# Reshaping an antibody Fv against an alpha-beta barrel protein

The target is a putative stress responsive alpha-beta barrel domain protein from Microthrix: MFRHVLLMTVRPDARPAEVKGLVEALRGLPAQIPEILSYRVGEDLGLRDDNATLALVGEFADERAWRTYLAHPAHRAVVTEHVEPVVAARQSVQFIAD

The starting Fv, with each chain numbered sequentially: VH: QVQLQESGPGLVKPSETLSLTCTVSGFSVSNYWMHWVRQAPGKGLEWLGVIDYDGVPFYNTPFTSRLTISVDTSKNQFSLKLSSVTAADTAVYYCARQSEGAFDHWGQGTLVTVSS VL: EIVLTQSPDFQSVTPKEKVTITCRASQSVKYNLHWYQQKPDQSPKLLIKHATTLESGIPSRFSGSGSGTDFTLTINSLEAEDAATYYCQQGFGGQYTFGQGTKLEIK

This is the structural model for those sequences.
Amino acid sequence: MFRHVLLMTVRPDARPAEVKGLVEALRGLPAQIPEILSYRVGEDLGLRDDNATLALVGEFADERAWRTYLAHPAHRAVVTEHVEPVVAARQSVQFIAD
Amino acid sequence: QVQLQESGPGLVKPSETLSLTCTVSGFSVSNYWMHWVRQAPGKGLEWLGVIDYDGVPFYNTPFTSRLTISVDTSKNQFSLKLSSVTAADTAVYYCARQSEGAFDHWGQGTLVTVSS
Amino acid sequence: EIVLTQSPDFQSVTPKEKVTITCRASQSVKYNLHWYQQKPDQSPKLLIKHATTLESGIPSRFSGSGSGTDFTLTINSLEAEDAATYYCQQGFGGQYTFGQGTKLEIK
């Protein structure tokens, strides 16, 4: 199972509606992209002061499926409309488990 | 210090391929979305395309059949190839970095003239 | 495609005047609208990001307002060095577009 984990920190002046829109747009992607086998989006619980704002955990059959997801028009729309304008910093990892 | 610099031939013959390179310093090209924008003499800014930090290009719709954007992370460069050029492709070509959805740093631009 | 329409195309202005430039999007871009200044023979320079946020190092006489489809760039007390062309820009749907530009000249 190919896994993609992304931690995102929103810009300090991001509006609550922009953060809500980002979460909703990401959660809408599995319905549009069949290569997504599992897709979890969660906001940080605030248990530590220097945490990221939100994370996603995606599962794909293999690297090819993940690259198809990256290039998919629905993913591109979410990234250009929500991720890029709202997120100030990101970190990601891709790994195979199982 | 963030810097971007365009390079390539200033003169290209009609029907040939325009080829430009943007060399960046002060940041890694693999950490940002990198854009090409052009400006015909006396005209406004026209977006051509972008390559994201995963190496996936997105093109302005009219250019989809003629434009290729690629990245060379080992040289900290990204490039543009525009095929089948005409006089309408004469412009100053800029590379630009995207941060938080905006183009926060631009190269100085390079004029490319398409002339027989 | 989202079309950005600026108004006016051109304006002759006097130093210390308040100048207003508008940008109208053909459909909502929410706050994803940015403003650039381009002086003659220079590269564009980012002024305002996300409709209202002043970029670091930009004089406080510049401000931006609006959301959705209607946006405004304001120069509160014009200085001679503000003679330039101003562009708005958006990036919805993976297609980036600029307005046609507004040229300011000192009279």
């Amino acid at each position: 199972m190919f896994r993609h984990v992304l931690l995102m920190t929103v810009r300090p002046d991001a509006r609550p509606a922009e953060v809500k829109g980002l979460v909703e747009a990401l959660r809408g992607l599995p319905a549009q992209i069949p290569e997504i086998l599992s897709y979890r989006v969660g906001e940080d619980l605030g248990l530590r002061d220097d945490n990221a704002t939100l994370a996603l955990v995606g599962e794909f059959a293999d690297e090819r499926a993940w690259r198809t997801y990256l290039a998919h028009p629905a993913h591109r729309a979410v990234v250009t409309e929500h991720v890029e304008p709202v997120v100030a910093a990101r970190q990601s990892v891709q790994f195979i488990a199982d | 210090q963030v810097q971007l610099q365009e390079s390539g031939p200033g003169l290209v013959k009609p029907s040939e391929t325009l080829s430009l390179t943007c060399t960046v310093s002060g940041f890694s090209v693999s950490n940002y979305w990198m854009h090409w924008v052009r400006q015909a003499p006396g005209k406004g800014l026209e977006w051509l395309g972008v390559i994201d930090y995963d190496g996936v290009p997105f093109y302005n719709t009219p250019f989809t059949s003629r434009l290729t954007i690629s990245v060379d992370t080992s040289k900290n460069q990204f490039s543009l190839k525009l095929s089948s050029v005409t006089a309408a492709d004469t412009a100053v070509y800029y590379c630009a970095r995207q941060s938080e959805g905006a183009f926060d740093h631009w190269g100085q631009g390079t004029l490319v003239t398409v002339s027989s | 495609e989202i079309v950005l329409t600026q108004s006016p195309d051109f304006q002759s202005v006097t130093p210390k005047e308040k100048v207003t430039i508008t940008c109208r999007a053909s459909q909502s871009v929410k706050y994803n609208l940015h403003w650039y200044q381009q002086k003659p023979d220079q590269s564009p320079k980012l002024l305002i990001k996300h409709a209202t946020t002043l970029e670091s190092g930009i004089p406080s006489r510049f401000s931006g307002s609006g959301s959705g489809t209607d946006f405004t760039l304001t120069i509160n007390s014009l200085e001679a060095e503000d003679a330039a062309t101003y562009y708005c820009q958006q990036g919805f749907g993976g297609q980036y577009t600029f307005g046609q530009g507004t040229k300011l000249e000192i009279k």

Every structure and effect here is computed rather than measured.

## The loops around the target's arginines

The way I see it, VH Pro57Gly + VH Phe58Ser + VL Thr52Ile + VL Tyr96Arg is a large loss for predicted binding. It removes the rings resting on target Arg76 and Thr80, along with the VL Thr52 hydrogen bond to target Arg15. The mutant has no reliable pose, so I can't say which matters most.

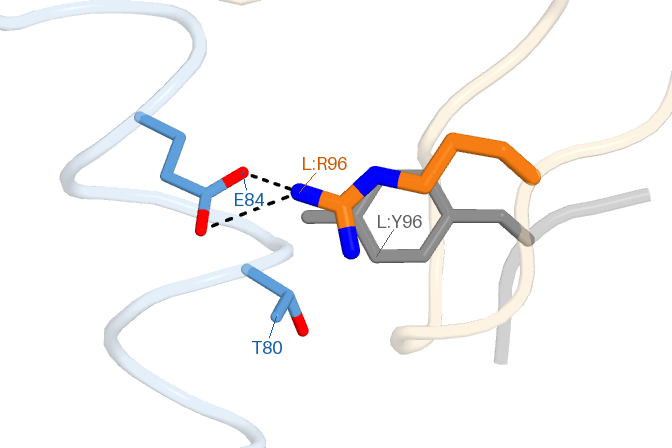
VL Tyr96Arg near target Thr80 and Glu84, with the old side chain gray, the new one orange and target residues blue. Throughout, dashed lines are the polar contacts of just the one model drawn; the discussion ignores those that don't recur across predictions.

If the binder takes on VH Trp33Arg + VH Glu100Trp + VL Gly93Ile + VL Gly94Lys, its engagement is predicted to be badly impaired. VH Trp33 normally covers target Val79, Thr80 and Glu84, while both glycine backbones hydrogen-bond to target Thr80. The new placement is uncertain, but bulky side chains could spoil that close approach.

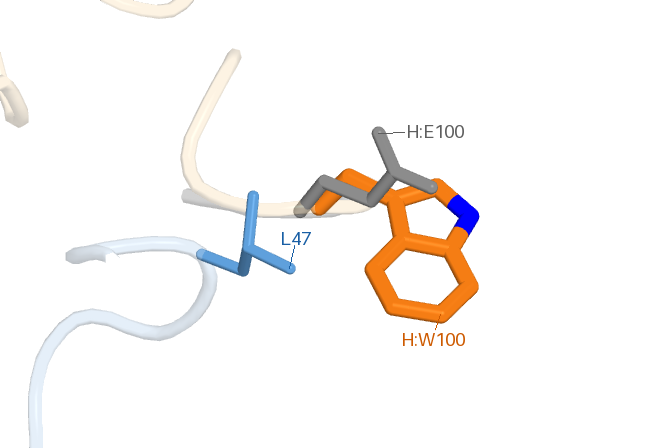
VH Glu100Trp with target Leu47, the old binder overlaid on the new pose.

With VH Tyr53Leu + VL Tyr31Arg, the modelled binder falls far behind the current lead. Leucine cannot reproduce the tyrosine's ring contact and hydrogen bond with target Arg90, and VL Arg31 puts positive charge where a ring lay against target Arg15. Repulsion is plausible, though no dependable pose confirms it.

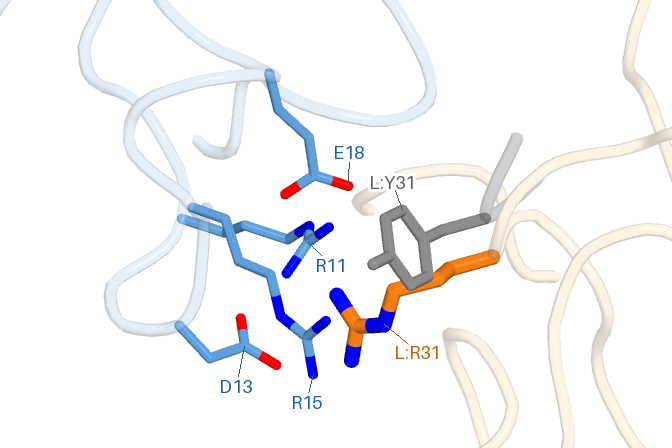
VL Tyr31Arg with target Arg11, Asp13, Arg15 and Glu18.

I read VH Tyr53Ala + VL Tyr31Gln + VL His50Gln as a heavy loss for predicted binding. The same tyrosines go, plus a histidine that hydrogen-bonds to target Arg11 and the backbone of target Pro85. Docking becomes uncertain without any added charge, so the missing rings may be trouble enough.

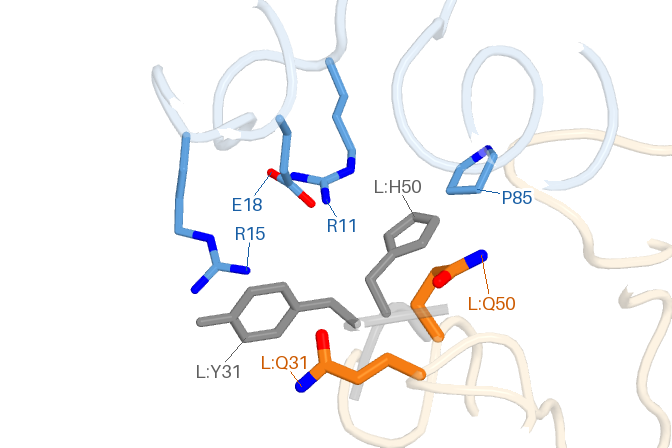
VL His50Gln + VL Tyr31Gln with target Arg11, Arg15, Glu18 and Pro85.

## CDR-L3 and the target's helical face

Give the binder VH Glu100Asp + VL Gly93Phe and its engagement is expected to drop sharply. One swap shortens the side chain lying against target Arg11 and Ala88. The other adds a ring where the backbone hydrogen-bonds to target Thr80 and Glu81. I suspect the latter, since glycine allows unusual backbone angles, but there is no trustworthy pose to check.

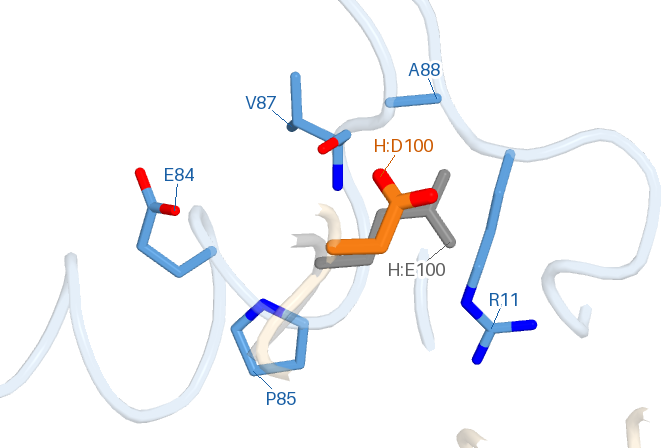
VH Glu100Asp with target Arg11, Glu84, Pro85 and Ala88.

With VH Trp33Met + VH Asp54Phe + VL Asn32Tyr + VL Phe92Arg, the binder is predicted to perform like the current lead. VH Phe54 reaches beyond target Leu70 to His4, Trp66 and Ser92, VL Tyr32 hydrogen-bonds to target Glu18, and VL Arg92 stays against target Glu81. However, VH Met33 lets go of target Val79 and Thr80, and hydrogen bonds to target Arg90, Pro85 and Asp13 disappear. The changes seem to cancel, and none is kept.

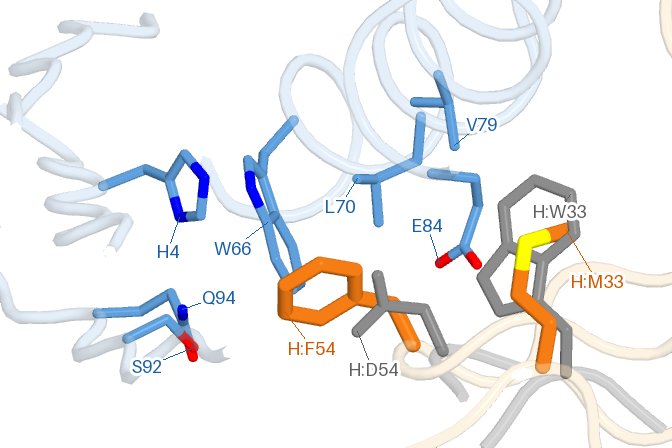
VH Asp54Phe + VH Trp33Met with target His4, Trp66, Leu70, Val79 and Glu84.

To my eye, VH Asp54Thr + VH Val56Ile + VH Phe58Tyr + VL Gly93Leu is a major loss for computed binding. The VH swaps are fairly mild changes facing target Leu70, Ala71 and Arg76. That points toward the glycine, although the modelled complex is too uncertain to show a cause.

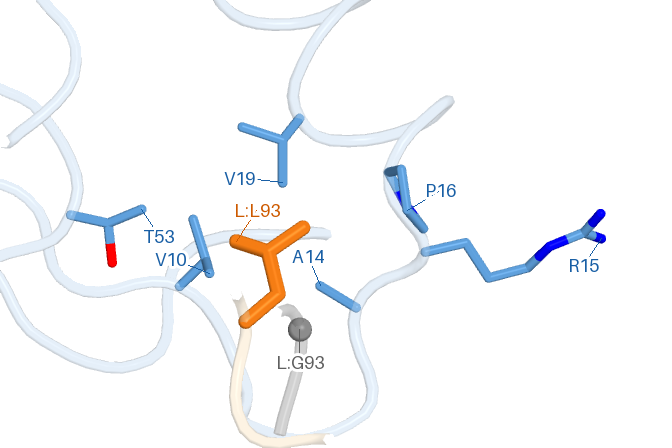
VL Gly93Leu with target Val10, Arg15, Pro16 and Val19, the old binder overlaid on the new pose.

If the binder carries VH Tyr53Arg + VH Gly101Ser + VL Gly93Asp, its predicted engagement is severely weakened. No convincing pose emerges, but like charges may meet: arginine by target Arg90, and aspartate by target Glu81. Serine could also disturb the backbone hydrogen bond between VH Gly101 and target Glu84.

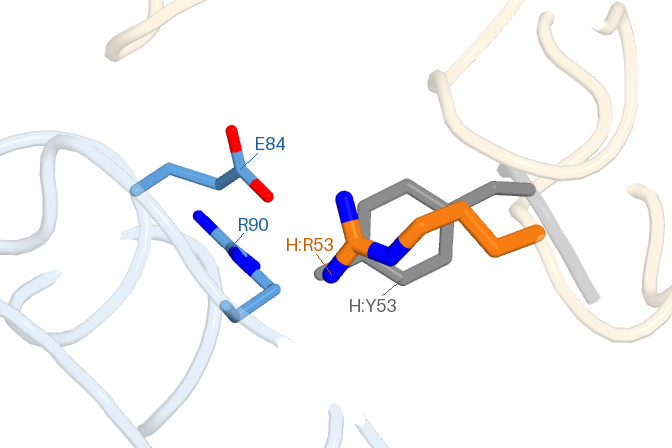
VH Tyr53Arg with target Glu84 and Arg90.

With VL Gly91Pro + VL Phe92Asn, the modelled binder outperforms the current lead, and both swaps carry forward. VL Asn92 sits against target Glu81 as the phenylalanine did, while VL positions 91 and 93 lose backbone hydrogen bonds to target Thr80. The VL His50 backbone gains one to target Arg15. These contacts don't really explain the gain; perhaps proline steadies the loop, or a polar amide suits the neighboring acid.

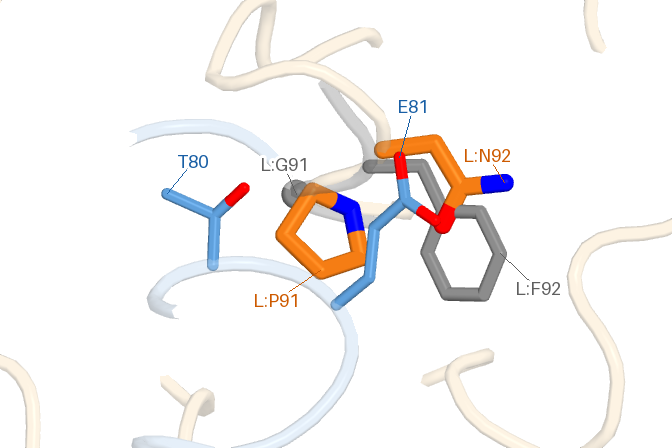
VL Gly91Pro + VL Phe92Asn with target Thr80 and Glu81.

## CDR-H2 at target Glu84 and Arg90

The way I see it, VH Tyr53Trp + VH Asp54Glu + VL Asn32Leu is a gain for predicted binding, and it becomes the current lead. VH Trp53 gives up the hydrogen bond to target Arg90 but lies across both that residue and target Glu84. VH Glu54 only grazes target Leu70 and Arg90. VL Leu32 trades a hydrogen bond to the target Glu81 backbone for packing there, and still touches target Pro85. The broader ring may help, but no swap is isolated.

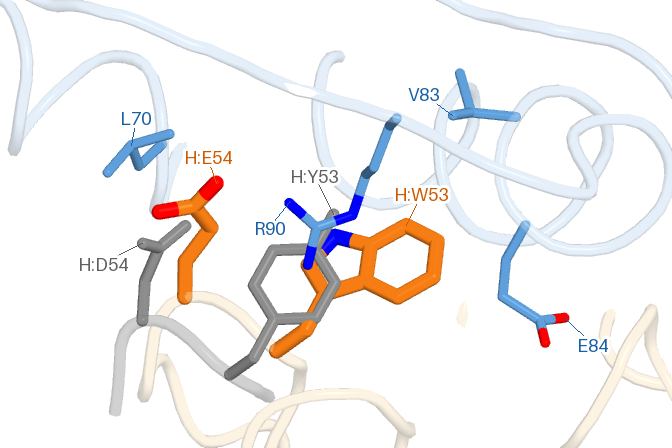
VH Tyr53Trp + VH Asp54Glu with target Leu70, Val83, Glu84 and Arg90.

If the binder takes on VH Trp53Tyr + VH Pro57Lys + VH Phe58Tyr + VL Leu32Asn, its engagement is predicted to improve, making this the current lead. The restored VH Tyr53 now hydrogen-bonds to both target Glu84 and Arg90, and VL Asn32 regains its bond to the target Glu81 backbone. VH Tyr58 spans target Arg76 and Thr80, while VH Lys57 makes no lasting contact. Hydrogen bonds from VL His50 and Thr53 to target Pro85 and Asp13 also return, though the CDR-H3 backbone loses its bonds to target Glu84. With two swaps reversed, I doubt that tryptophan or leucine was essential to the previous gain.

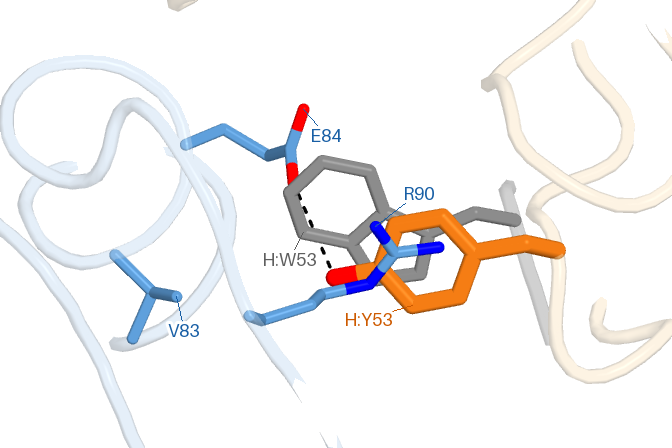
VH Trp53Tyr with target Val83, Glu84 and Arg90.

With VH Tyr53Phe + VL Asn92Tyr, the binder is predicted to trail the current lead by a wide margin. Phenylalanine lacks the hydroxyl that can bridge target Glu84 and Arg90, and tyrosine returns bulk beside target Glu81. Because VL position 92 held a ring at the start, I suspect the missing hydroxyl, but the pose is too doubtful to tell.

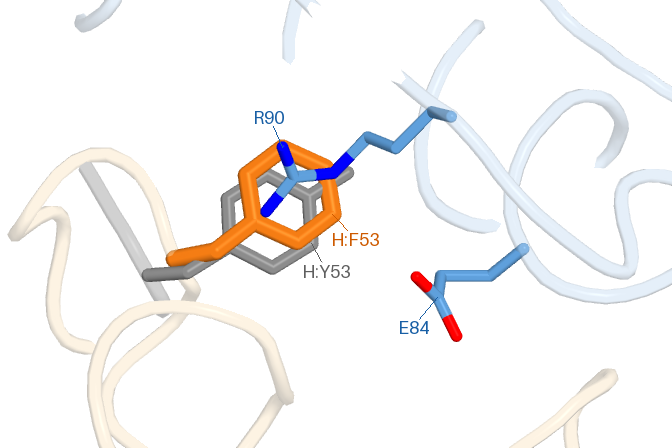
VH Tyr53Phe with target Glu84 and Arg90.

## The VL loops together with CDR-H2

I read VH Tyr53Arg + VL Tyr31Leu + VL Thr53Tyr + VL Asn92Thr as a large loss for modelled binding. Besides the VH tyrosine, it replaces the ring against target Arg15 and Glu18, the small hydroxyl partner of target Asp13, and the amide beside target Glu81. Without a settled pose, I can't divide the blame.

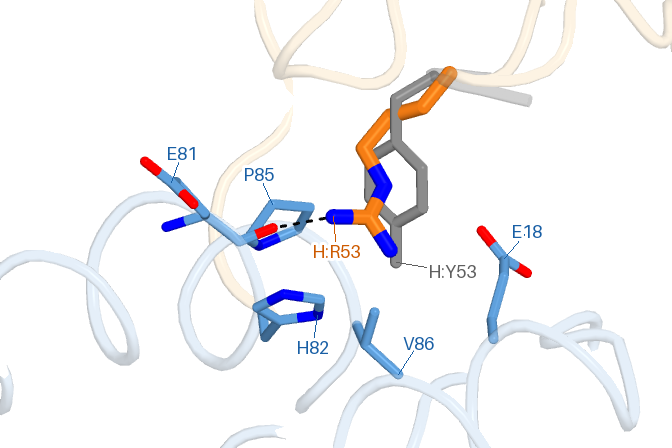
VH Tyr53Arg with target Glu18, Glu81, His82 and Pro85, the old binder overlaid on the new pose.

Give the binder VH Tyr53Leu + VL Lys30His + VL Gly93Arg and its engagement is expected to suffer greatly. VL Lys30 merely brushes target His82, so the likelier causes are the lost tyrosine bonds and a disturbed backbone at target Thr80 and Glu81. The new contacts can't be reliably placed.

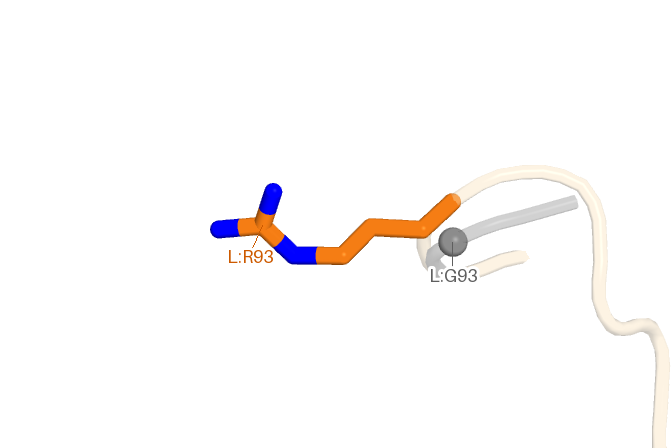
VL Gly93Arg, the old binder overlaid on the new pose, with no target residue near enough to draw.

With VH Tyr53Leu + VH Glu100Lys + VL Tyr31Arg + VL Gly93Leu, the modelled binder badly underperforms the current lead. On top of changing the same tyrosine and glycine, it puts positive charges at positions facing target Arg11 and Arg15. They may repel, though no credible pose shows it.

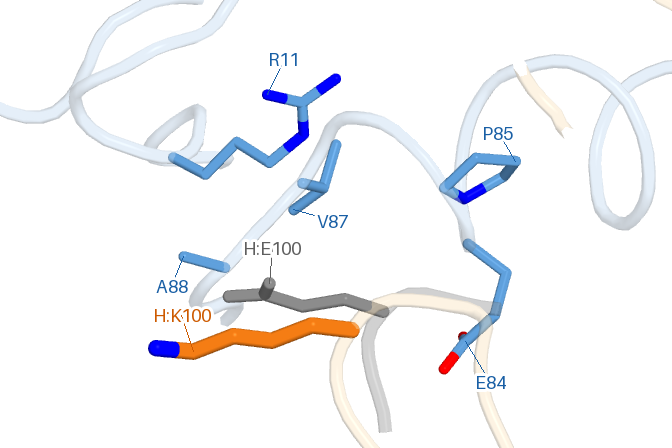
VH Glu100Lys with target Arg11, Glu84, Pro85 and Ala88.

## The whole interface

The best design overall: VH: QVQLQESGPGLVKPSETLSLTCTVSGFSVSNYWMHWVRQAPGKGLEWLGVIDYEGVKYYNTPFTSRLTISVDTSKNQFSLKLSSVTAADTAVYYCARQSEGAFDHWGQGTLVTVSS VL: EIVLTQSPDFQSVTPKEKVTITCRASQSVKYNLHWYQQKPDQSPKLLIKHATTLESGIPSRFSGSGSGTDFTLTINSLEAEDAATYYCQQPNGGQYTFGQGTKLEIK

It carries VH Asp54Glu + VH Pro57Lys + VH Phe58Tyr + VL Gly91Pro + VL Phe92Asn. Its interface is confidently modelled, and its predicted binding is far better than the starting Fv's.

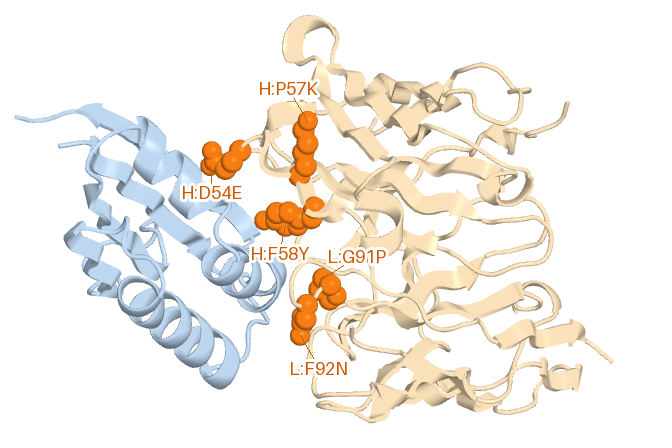
The final complex, with the target pale blue, the binder pale orange and changed side chains as orange spheres.

The predictions favor tyrosine at VH 53, bonding to target Glu84 and Arg90, with tryptophan the only tolerated alternative tried. They also favor glycine at VL 93, close against target Thr80 and Glu81. Every mutant replacing that glycine fares far worse, although none changes it alone.

Along the target's helices, the favored set is aromatic VH Trp33 and Tyr58, VH Glu54 and Val56 against target Leu70, and VL Pro91 with the amides of VL Asn32 and Asn92 near target Glu81. Around target Arg11, Asp13 and Arg15, it keeps VL Tyr31, His50, Thr52 and Thr53, plus acidic VH Glu100.

Since the swaps come in groups, these are inferences. On that footing, the predictions argue against any side chain at VL 93, a VH 53 that lacks a hydrogen-bonding ring, and positive charges facing the target's arginines.